The target is a DNA-binding response regulator from Burkholderiales.

Target sequence: MTIAGPRFLLVDDHALFRMGLGLMLAERWPQALLTQAGTWAQALEHLRHQPVDLVMLDVHLPDGHGLSDLPALKAAAPQTRVLFMSGEVTADLIAQAREVGAEGFIPKSAQADDIVAAVQTLLRGETSFASLPYAALSTLQGGGGQGPRVPELAMLVSEAGPSFTELQLQILRYLGRGTPNKAIARQLGMSESAVRAEVSWITEWLQATSRQEAYDRAVARGLLPP

Starting binder sequence: MSDEERRREMRKELRDMIATLQFLNQVVPIAERRVAAADDPELTKLARRQFEELKRFQAEYEELIEEKAEAFREVRRRIRRGGGRR

Backbone model:
């Protein structure tokens, strides 16, 4: 019995990004069929003529709007599943991806293992949508092989400047109680690794040297009641 | 275009570029492993070309990001100077 590999269509306007993504997928699925498109029009043309199991789709393309144009893709290829990839991730973008019928959404900054896990989930017929805390953390930590200037640059463009998200405030409250990361993860429906990364990011922003100091500084800045 | 609008657009662009760099930082080691794992001269040549292209892109992108980051910091400084009086 021969098992055919999955058929991927990689849609992004950066050729070297598509090459890198293809290498990542081929490492996990050596028998995968990998096709590429640099534009929305090219992606639709391919889908009209060849079956595809999963499209990995950039939200921003030079000739289209991935979110607004997804119904046309689904009409052309109703069996094809869609995973959006984006450098910018907001609650609104994630919600829009769900509403237009995508099966998943993941930040481009995601860890390689998490990208592979999302692809596996979609190939099984399930959905995979990154949470906002994950998207924020993946921006700060990046994938393996992180360069020395990426954390500094990520903080420069962070949306969490003068105030923290509600999730981050919830984590801060647990830090003040001395709650270990495993318990925080259970309470918030997060992985322990995601909580650890969020705590690290919070303490760096507050320039704190301990979990208790992070809480104390947040209270002193008026972000939390004592 | 106002400085606030320029800042917002620059942040979005820079964030997307940084995410691309973070992705490249993960892929370059994969490409390097493929060079080491190839046991056929033609596969080795292909794998090495891919690795070198990705490393070149990574380096060029780091330089471009630094230029864009400095422009973004300048816009932020202008906003702070004007906003601090309001």

All structures and binding effects described here are computed, not measured in a laboratory.

Problem: Summarise the predicted binding consequence of the Q22A, Q26L mutant.

Solution: Greatly reduced binding is predicted, so the starting binder remains the working design. On its first helix, Gln22 hydrogen-bonds to the target's backbone at Ser138 and Thr139, and Gln26 at Ala110 and Ala112. Alanine and leucine side chains cannot make these bonds, which probably explains the drop, though neither substitution is tested alone.

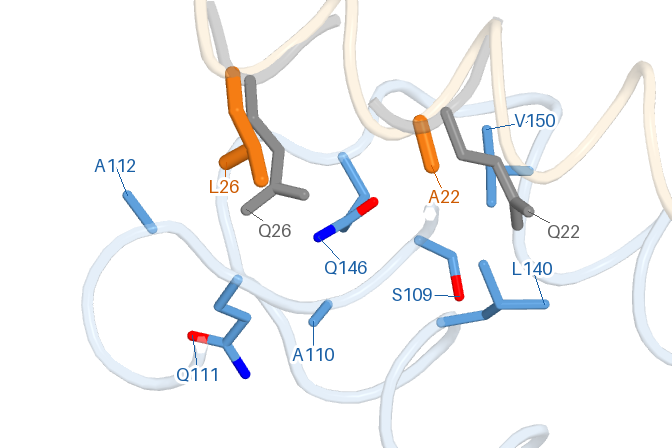
Q22A and Q26L near target Ser109, Ala110 and Ala112, with old side chains gray, new ones orange and target residues blue. Dashes in these pictures mark polar contacts in a single prediction; some don't hold up in repeat predictions, and the text doesn't count them.

Problem: Would F72T strengthen the binder's modelled grip?

Solution: No, it weakens the predicted grip and is dropped. Phe72, on the second helix, rests against target Leu156, whereas Thr72 finds no lasting partner. A small polar side chain probably cannot replace the ring's hydrophobic cover.

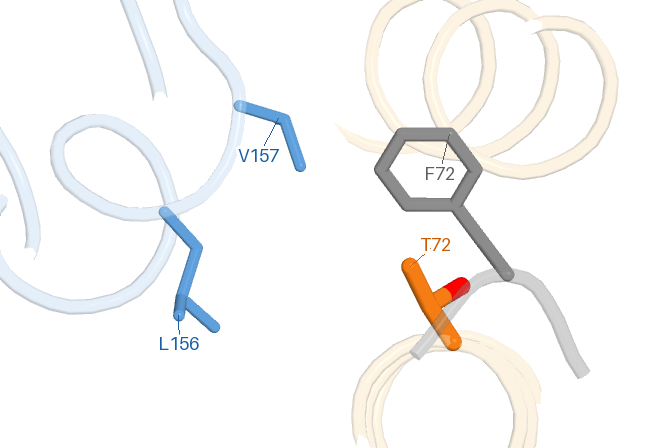
F72T beside target Leu156 and Val157.

Problem: Is my colleague right that the K12R, N25L mutant should bind more poorly than the working design?

Solution: No, it is predicted to bind more strongly and becomes the working design. Arg12 keeps lysine's positive charge and its contact with target Glu88. Leu25 lies against target Gln146, where Asn25 meets Gly145. Binder Leu24 and Val27 also gain contacts with target Leu16 and Leu23, respectively. Better hydrophobic packing may contribute, but neither substitution can take sole credit.

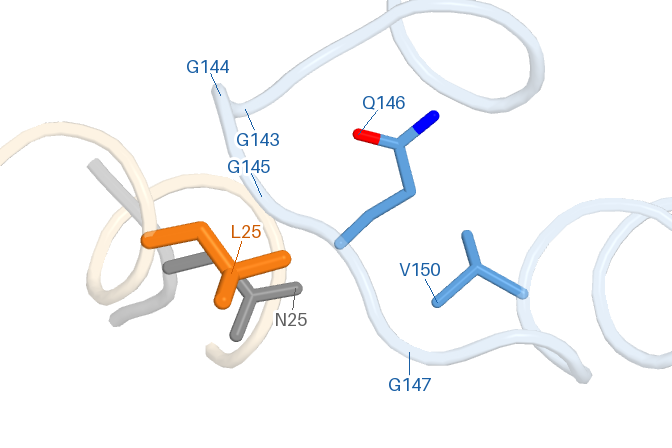
N25L beside the target loop from Gly143 to Gly147.

Problem: Is the A19W, R73Y mutant expected to bind worse than the working design?

Solution: Yes, far worse in the prediction, and it is discarded. Ala19 sits against target Lys108, while the much larger Trp19 meets Gly87 and Ser109. Tyr73 touches target Leu153 and Leu156 but gives up Arg73's salt bridge to Glu152. The binder moves, and its Asp16 loses a hydrogen bond to target Gly87. Crowding at position 19 is one possible cause.

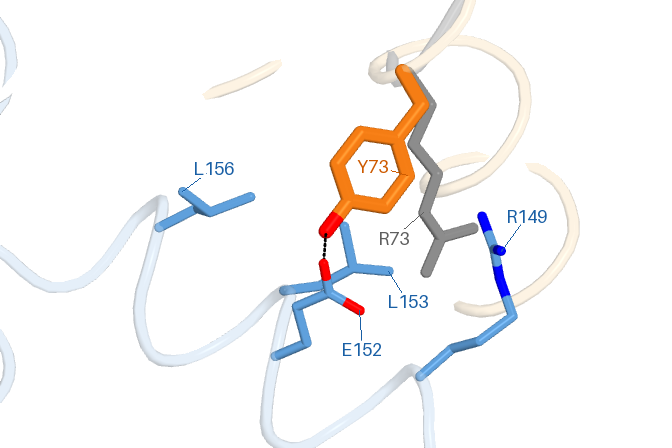
R73Y near target Arg149, Glu152, Leu153 and Leu156, with the old binder overlaid on the new pose.

Problem: Summarise the computed effect of I18F with Q26L.

Solution: Predicted binding falls sharply, and the working design stands. The mutant cannot be placed reliably, so its contacts are unknown. Ile18 normally fits against target Leu153 and Val157, where a ring may be too bulky. Leu26 again cannot make glutamine's backbone bonds, and its presence in both this mutant and the Q22A one makes it a suspect.

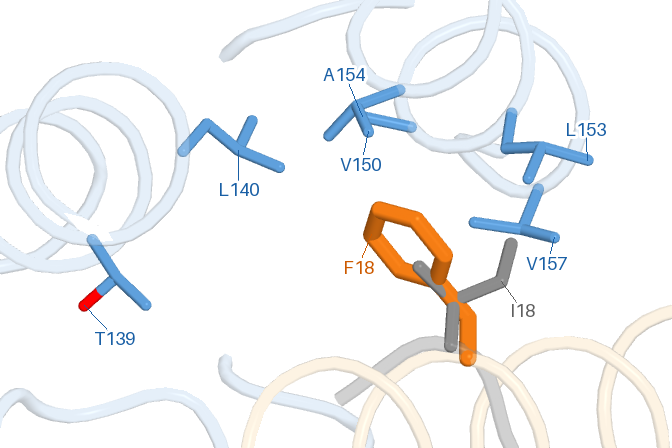
I18F near target Val150, Leu153 and Val157.

Problem: Would L25E with I65V tighten the predicted hold on the target?

Solution: No, the modelled hold weakens, so neither is kept. Glu25 trades leucine's packing against target Gln146 for hydrogen bonds to the backbone of Gln146 and Gly147. The shorter Val65 only grazes target Leu153, which Ile65 contacts. The new bonds may not repay the cost of drawing a charge out of water, although the two effects cannot be separated.

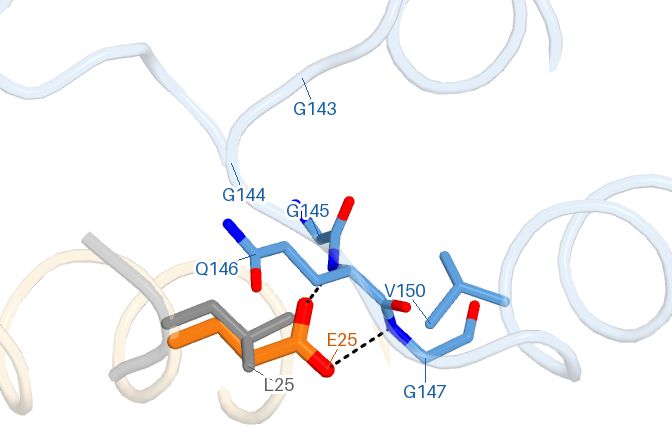
L25E beside target Gly145, Gln146 and Gly147.

Problem: My colleague expects the D16W, A31G mutant to bind more poorly than the working design. Is that so?

Solution: Yes, the prediction is much poorer, and the mutant is set aside. No dependable binding arrangement emerges. Asp16, though near the target's like-charged Asp58, forms a salt bridge with Lys108 and a hydrogen bond to the Gly87 backbone. Bulky, uncharged tryptophan is unlikely to fill that role. Ala31 only brushes target Leu23, but glycine could loosen the binder's helix.

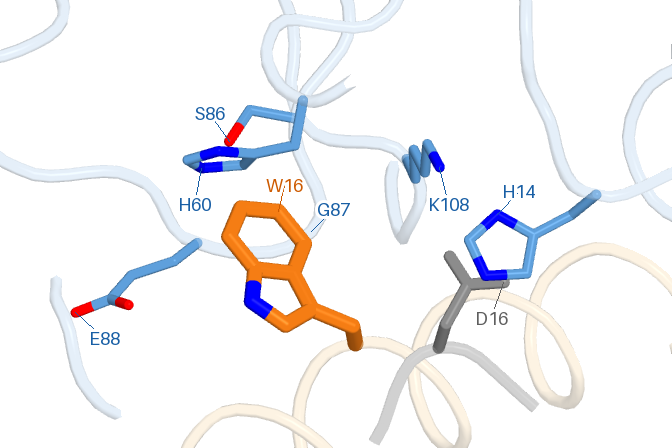
D16W near target His14, Gly87 and Lys108.

Problem: Is the R34Y mutant a worse binder than the working design in the model?

Solution: Yes, its predicted binding is worse, and Arg34 stays. Arginine lies along target Leu23, while tyrosine leans on Glu27. Binder Arg33 loses its salt bridge to that glutamate, and binder Val27 and Ile30 lose contacts with target Leu23 and Met24. The ring seems to unsettle its neighbours.

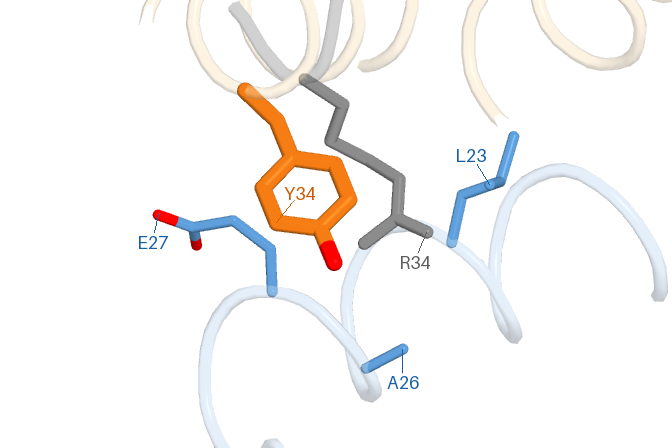
R34Y beside target Leu23, Ala26 and Glu27.

Problem: Summarise what R11N with D16T does to predicted binding.

Solution: Computed binding is reduced, and the pair is rejected. Arg11 forms a salt bridge with target Glu159 and a hydrogen bond to the Val157 backbone. Asn11 instead meets target Ala160 and Pro162 as the binder repositions. Thr16 keeps none of aspartate's links to target Gly87 and Lys108. Losing either charged anchor could account for the decline.

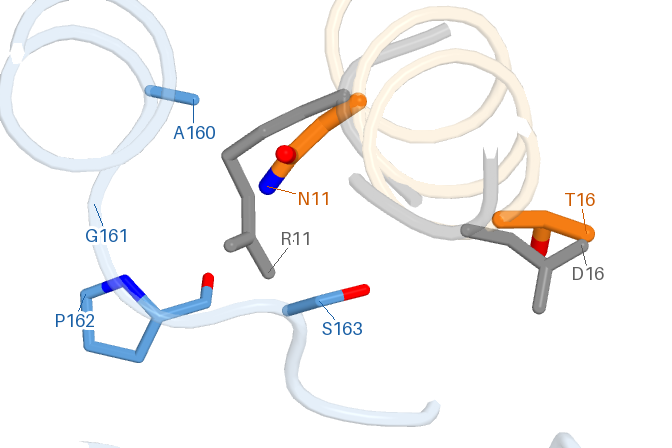
R11N and D16T with target Ala160 to Ser163, the old binder overlaid on the new pose.

Problem: Would R11I with I30R improve the computed grip?

Solution: No, a weaker grip is predicted, and the working design is unchanged. Ile11 touches target Val157 and Ala160 but cannot pair with Glu159. Arg30 forms salt bridges with target Glu27 and Asp113, giving up isoleucine's contact with Met24. Both mutants lacking Arg11 fare worse, which suggests that its reach and charge matter.

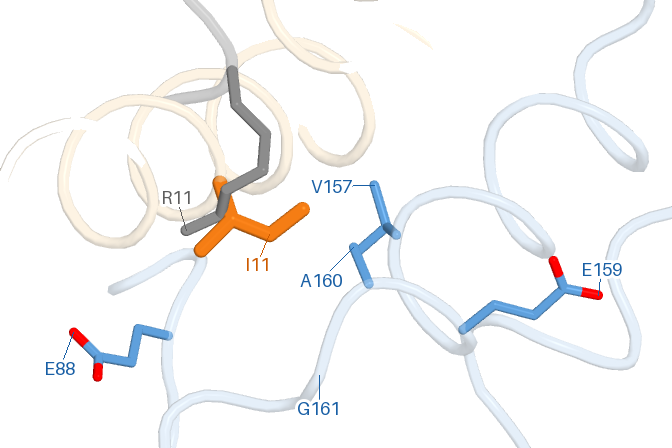
R11I near target Val157, Glu159 and Ala160.

Problem: Is it true, as my colleague thinks, that the E53D, Q58I mutant should bind less well than the working design?

Solution: No, stronger binding is predicted, and it becomes the working design. Neither second-helix position holds a persistent target contact before or after. Elsewhere, binder Tyr61 gains target Leu16 and binder Leu25 gains Gly145, while some other contacts disappear. The contacts do not clearly explain the improvement.

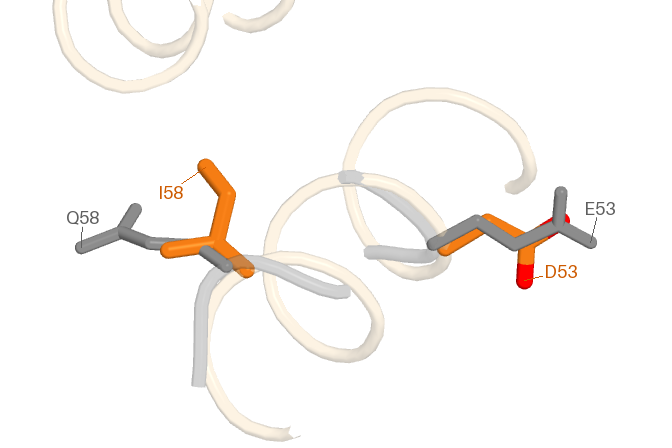
E53D and Q58I, with no target residue near enough to draw.

Problem: Is the L24S mutant predicted to bind worse than the working design?

Solution: No, it is better in the model and is carried forward. Ser24 touches target Leu16 just as leucine does. Binder Thr20 and Ile58 now also reach Leu16, though Phe57 leaves it, and binder Gln50 meets target Leu23. The smaller side chain may let its neighbours settle around this hydrophobic patch.

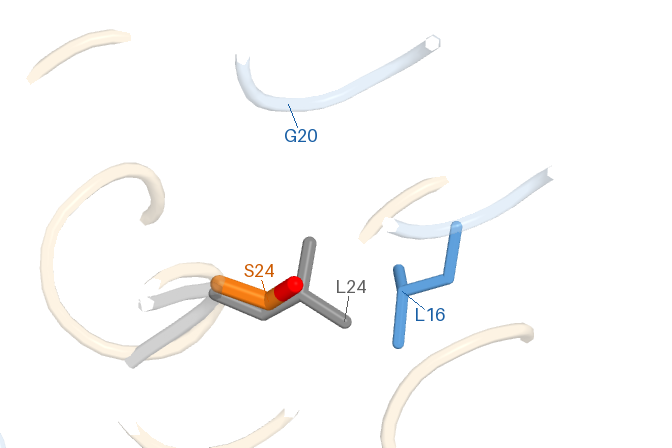
L24S beside target Leu16 and Gly20.

Problem: Summarise the modelled binding consequence of F57G with I65T.

Solution: Predicted binding is about the same, and the working design is retained. Gly57 gives up phenylalanine's contact with target Met19 and only skims Leu16, while Thr65 scarcely reaches target Leu153. These second-helix contacts appear dispensable here, so trimming Ile65 need not be costly.

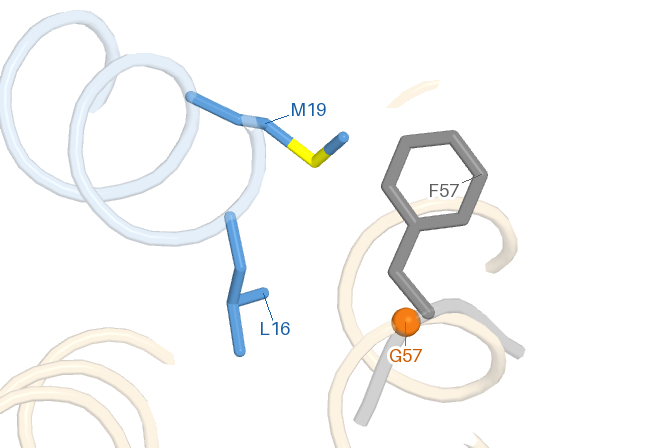
F57G near target Leu16 and Met19.

Problem: Would V27L with I65A strengthen the predicted grip?

Solution: No, the modelled grip is far weaker, and both are dropped. Val27 fits against target Gly20 and Leu23. Leu27 keeps only Gly20, and binder Ile30 loses target Met24. Ala65 hardly meets target Leu153, but the same is true of the tolerated Thr65. That points tentatively to a poor fit for leucine at position 27.

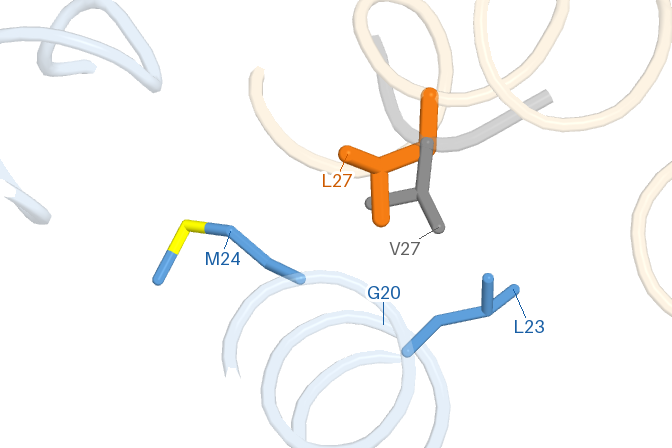
V27L beside target Gly20, Leu23 and Met24.

Problem: My colleague suspects that the A19Q, D53I mutant would bind more poorly than the working design. Do you agree?

Solution: Yes, poorer binding is predicted, and it is not adopted. Gln19 leaves alanine's contact with target Lys108 and hydrogen-bonds to the Gly87 backbone, while binder Asp16 loses its own bond there. Ile53 gains a contact with target Met19, which Asp53 only brushes. As with tryptophan, a larger residue at position 19 may disturb Asp16, though neither is tested alone.

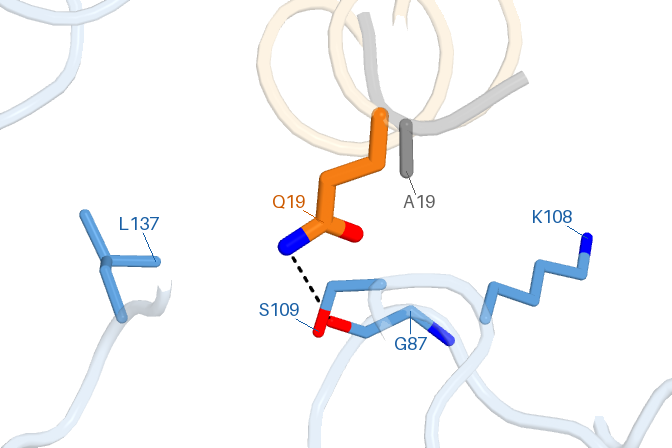
A19Q near target Gly87, Lys108 and Ser109.

The best design carries K12R, L24S, N25L, E53D and Q58I, and is predicted to bind far better than the starting binder.

Final binder sequence: MSDEERRREMRRELRDMIATLQFSLQVVPIAERRVAAADDPELTKLARRQFEDLKRFIAEYEELIEEKAEAFREVRRRIRRGGGRR

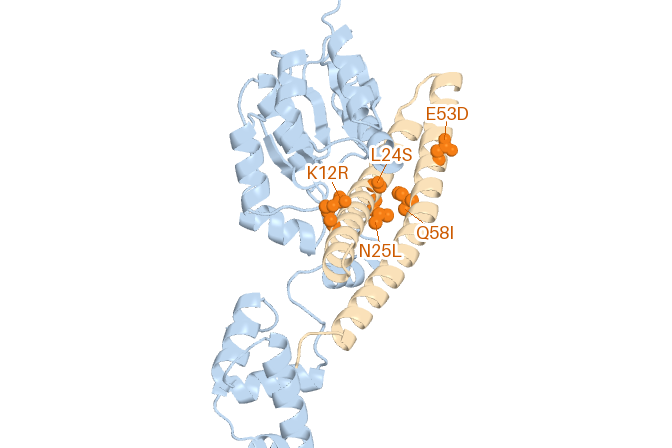
The final complex, with the target pale blue, the binder pale orange and side chains that differ from the start as orange spheres.

The predictions favor a first helix with well-placed polar anchors: Arg11 for target Glu159, Asp16 for Lys108 and Gly87, Gln26 for the backbone at Ala110 and Ala112, and Arg33 for Glu27. They also favor keeping Gln22 and Arg34. Hydrophobic residues fill the gaps, with Ile18 against target Leu153 and Val157, Val27 against Gly20 and Leu23, Ile30 against Met24, and the untested Phe23 among Phe17, Leu21, Met24 and Ile115. Small side chains suit binder positions 19 and 24, and leucine appears to suit position 25.

On the second helix, the predictions favor Phe72 against target Leu156, while positions 57 and 65 seem more forgiving. They argue against removing the charged anchors, replacing Gln26 with leucine, putting tyrosine at 34, or enlarging residues 18, 19 and 27, although most of that evidence comes from paired substitutions.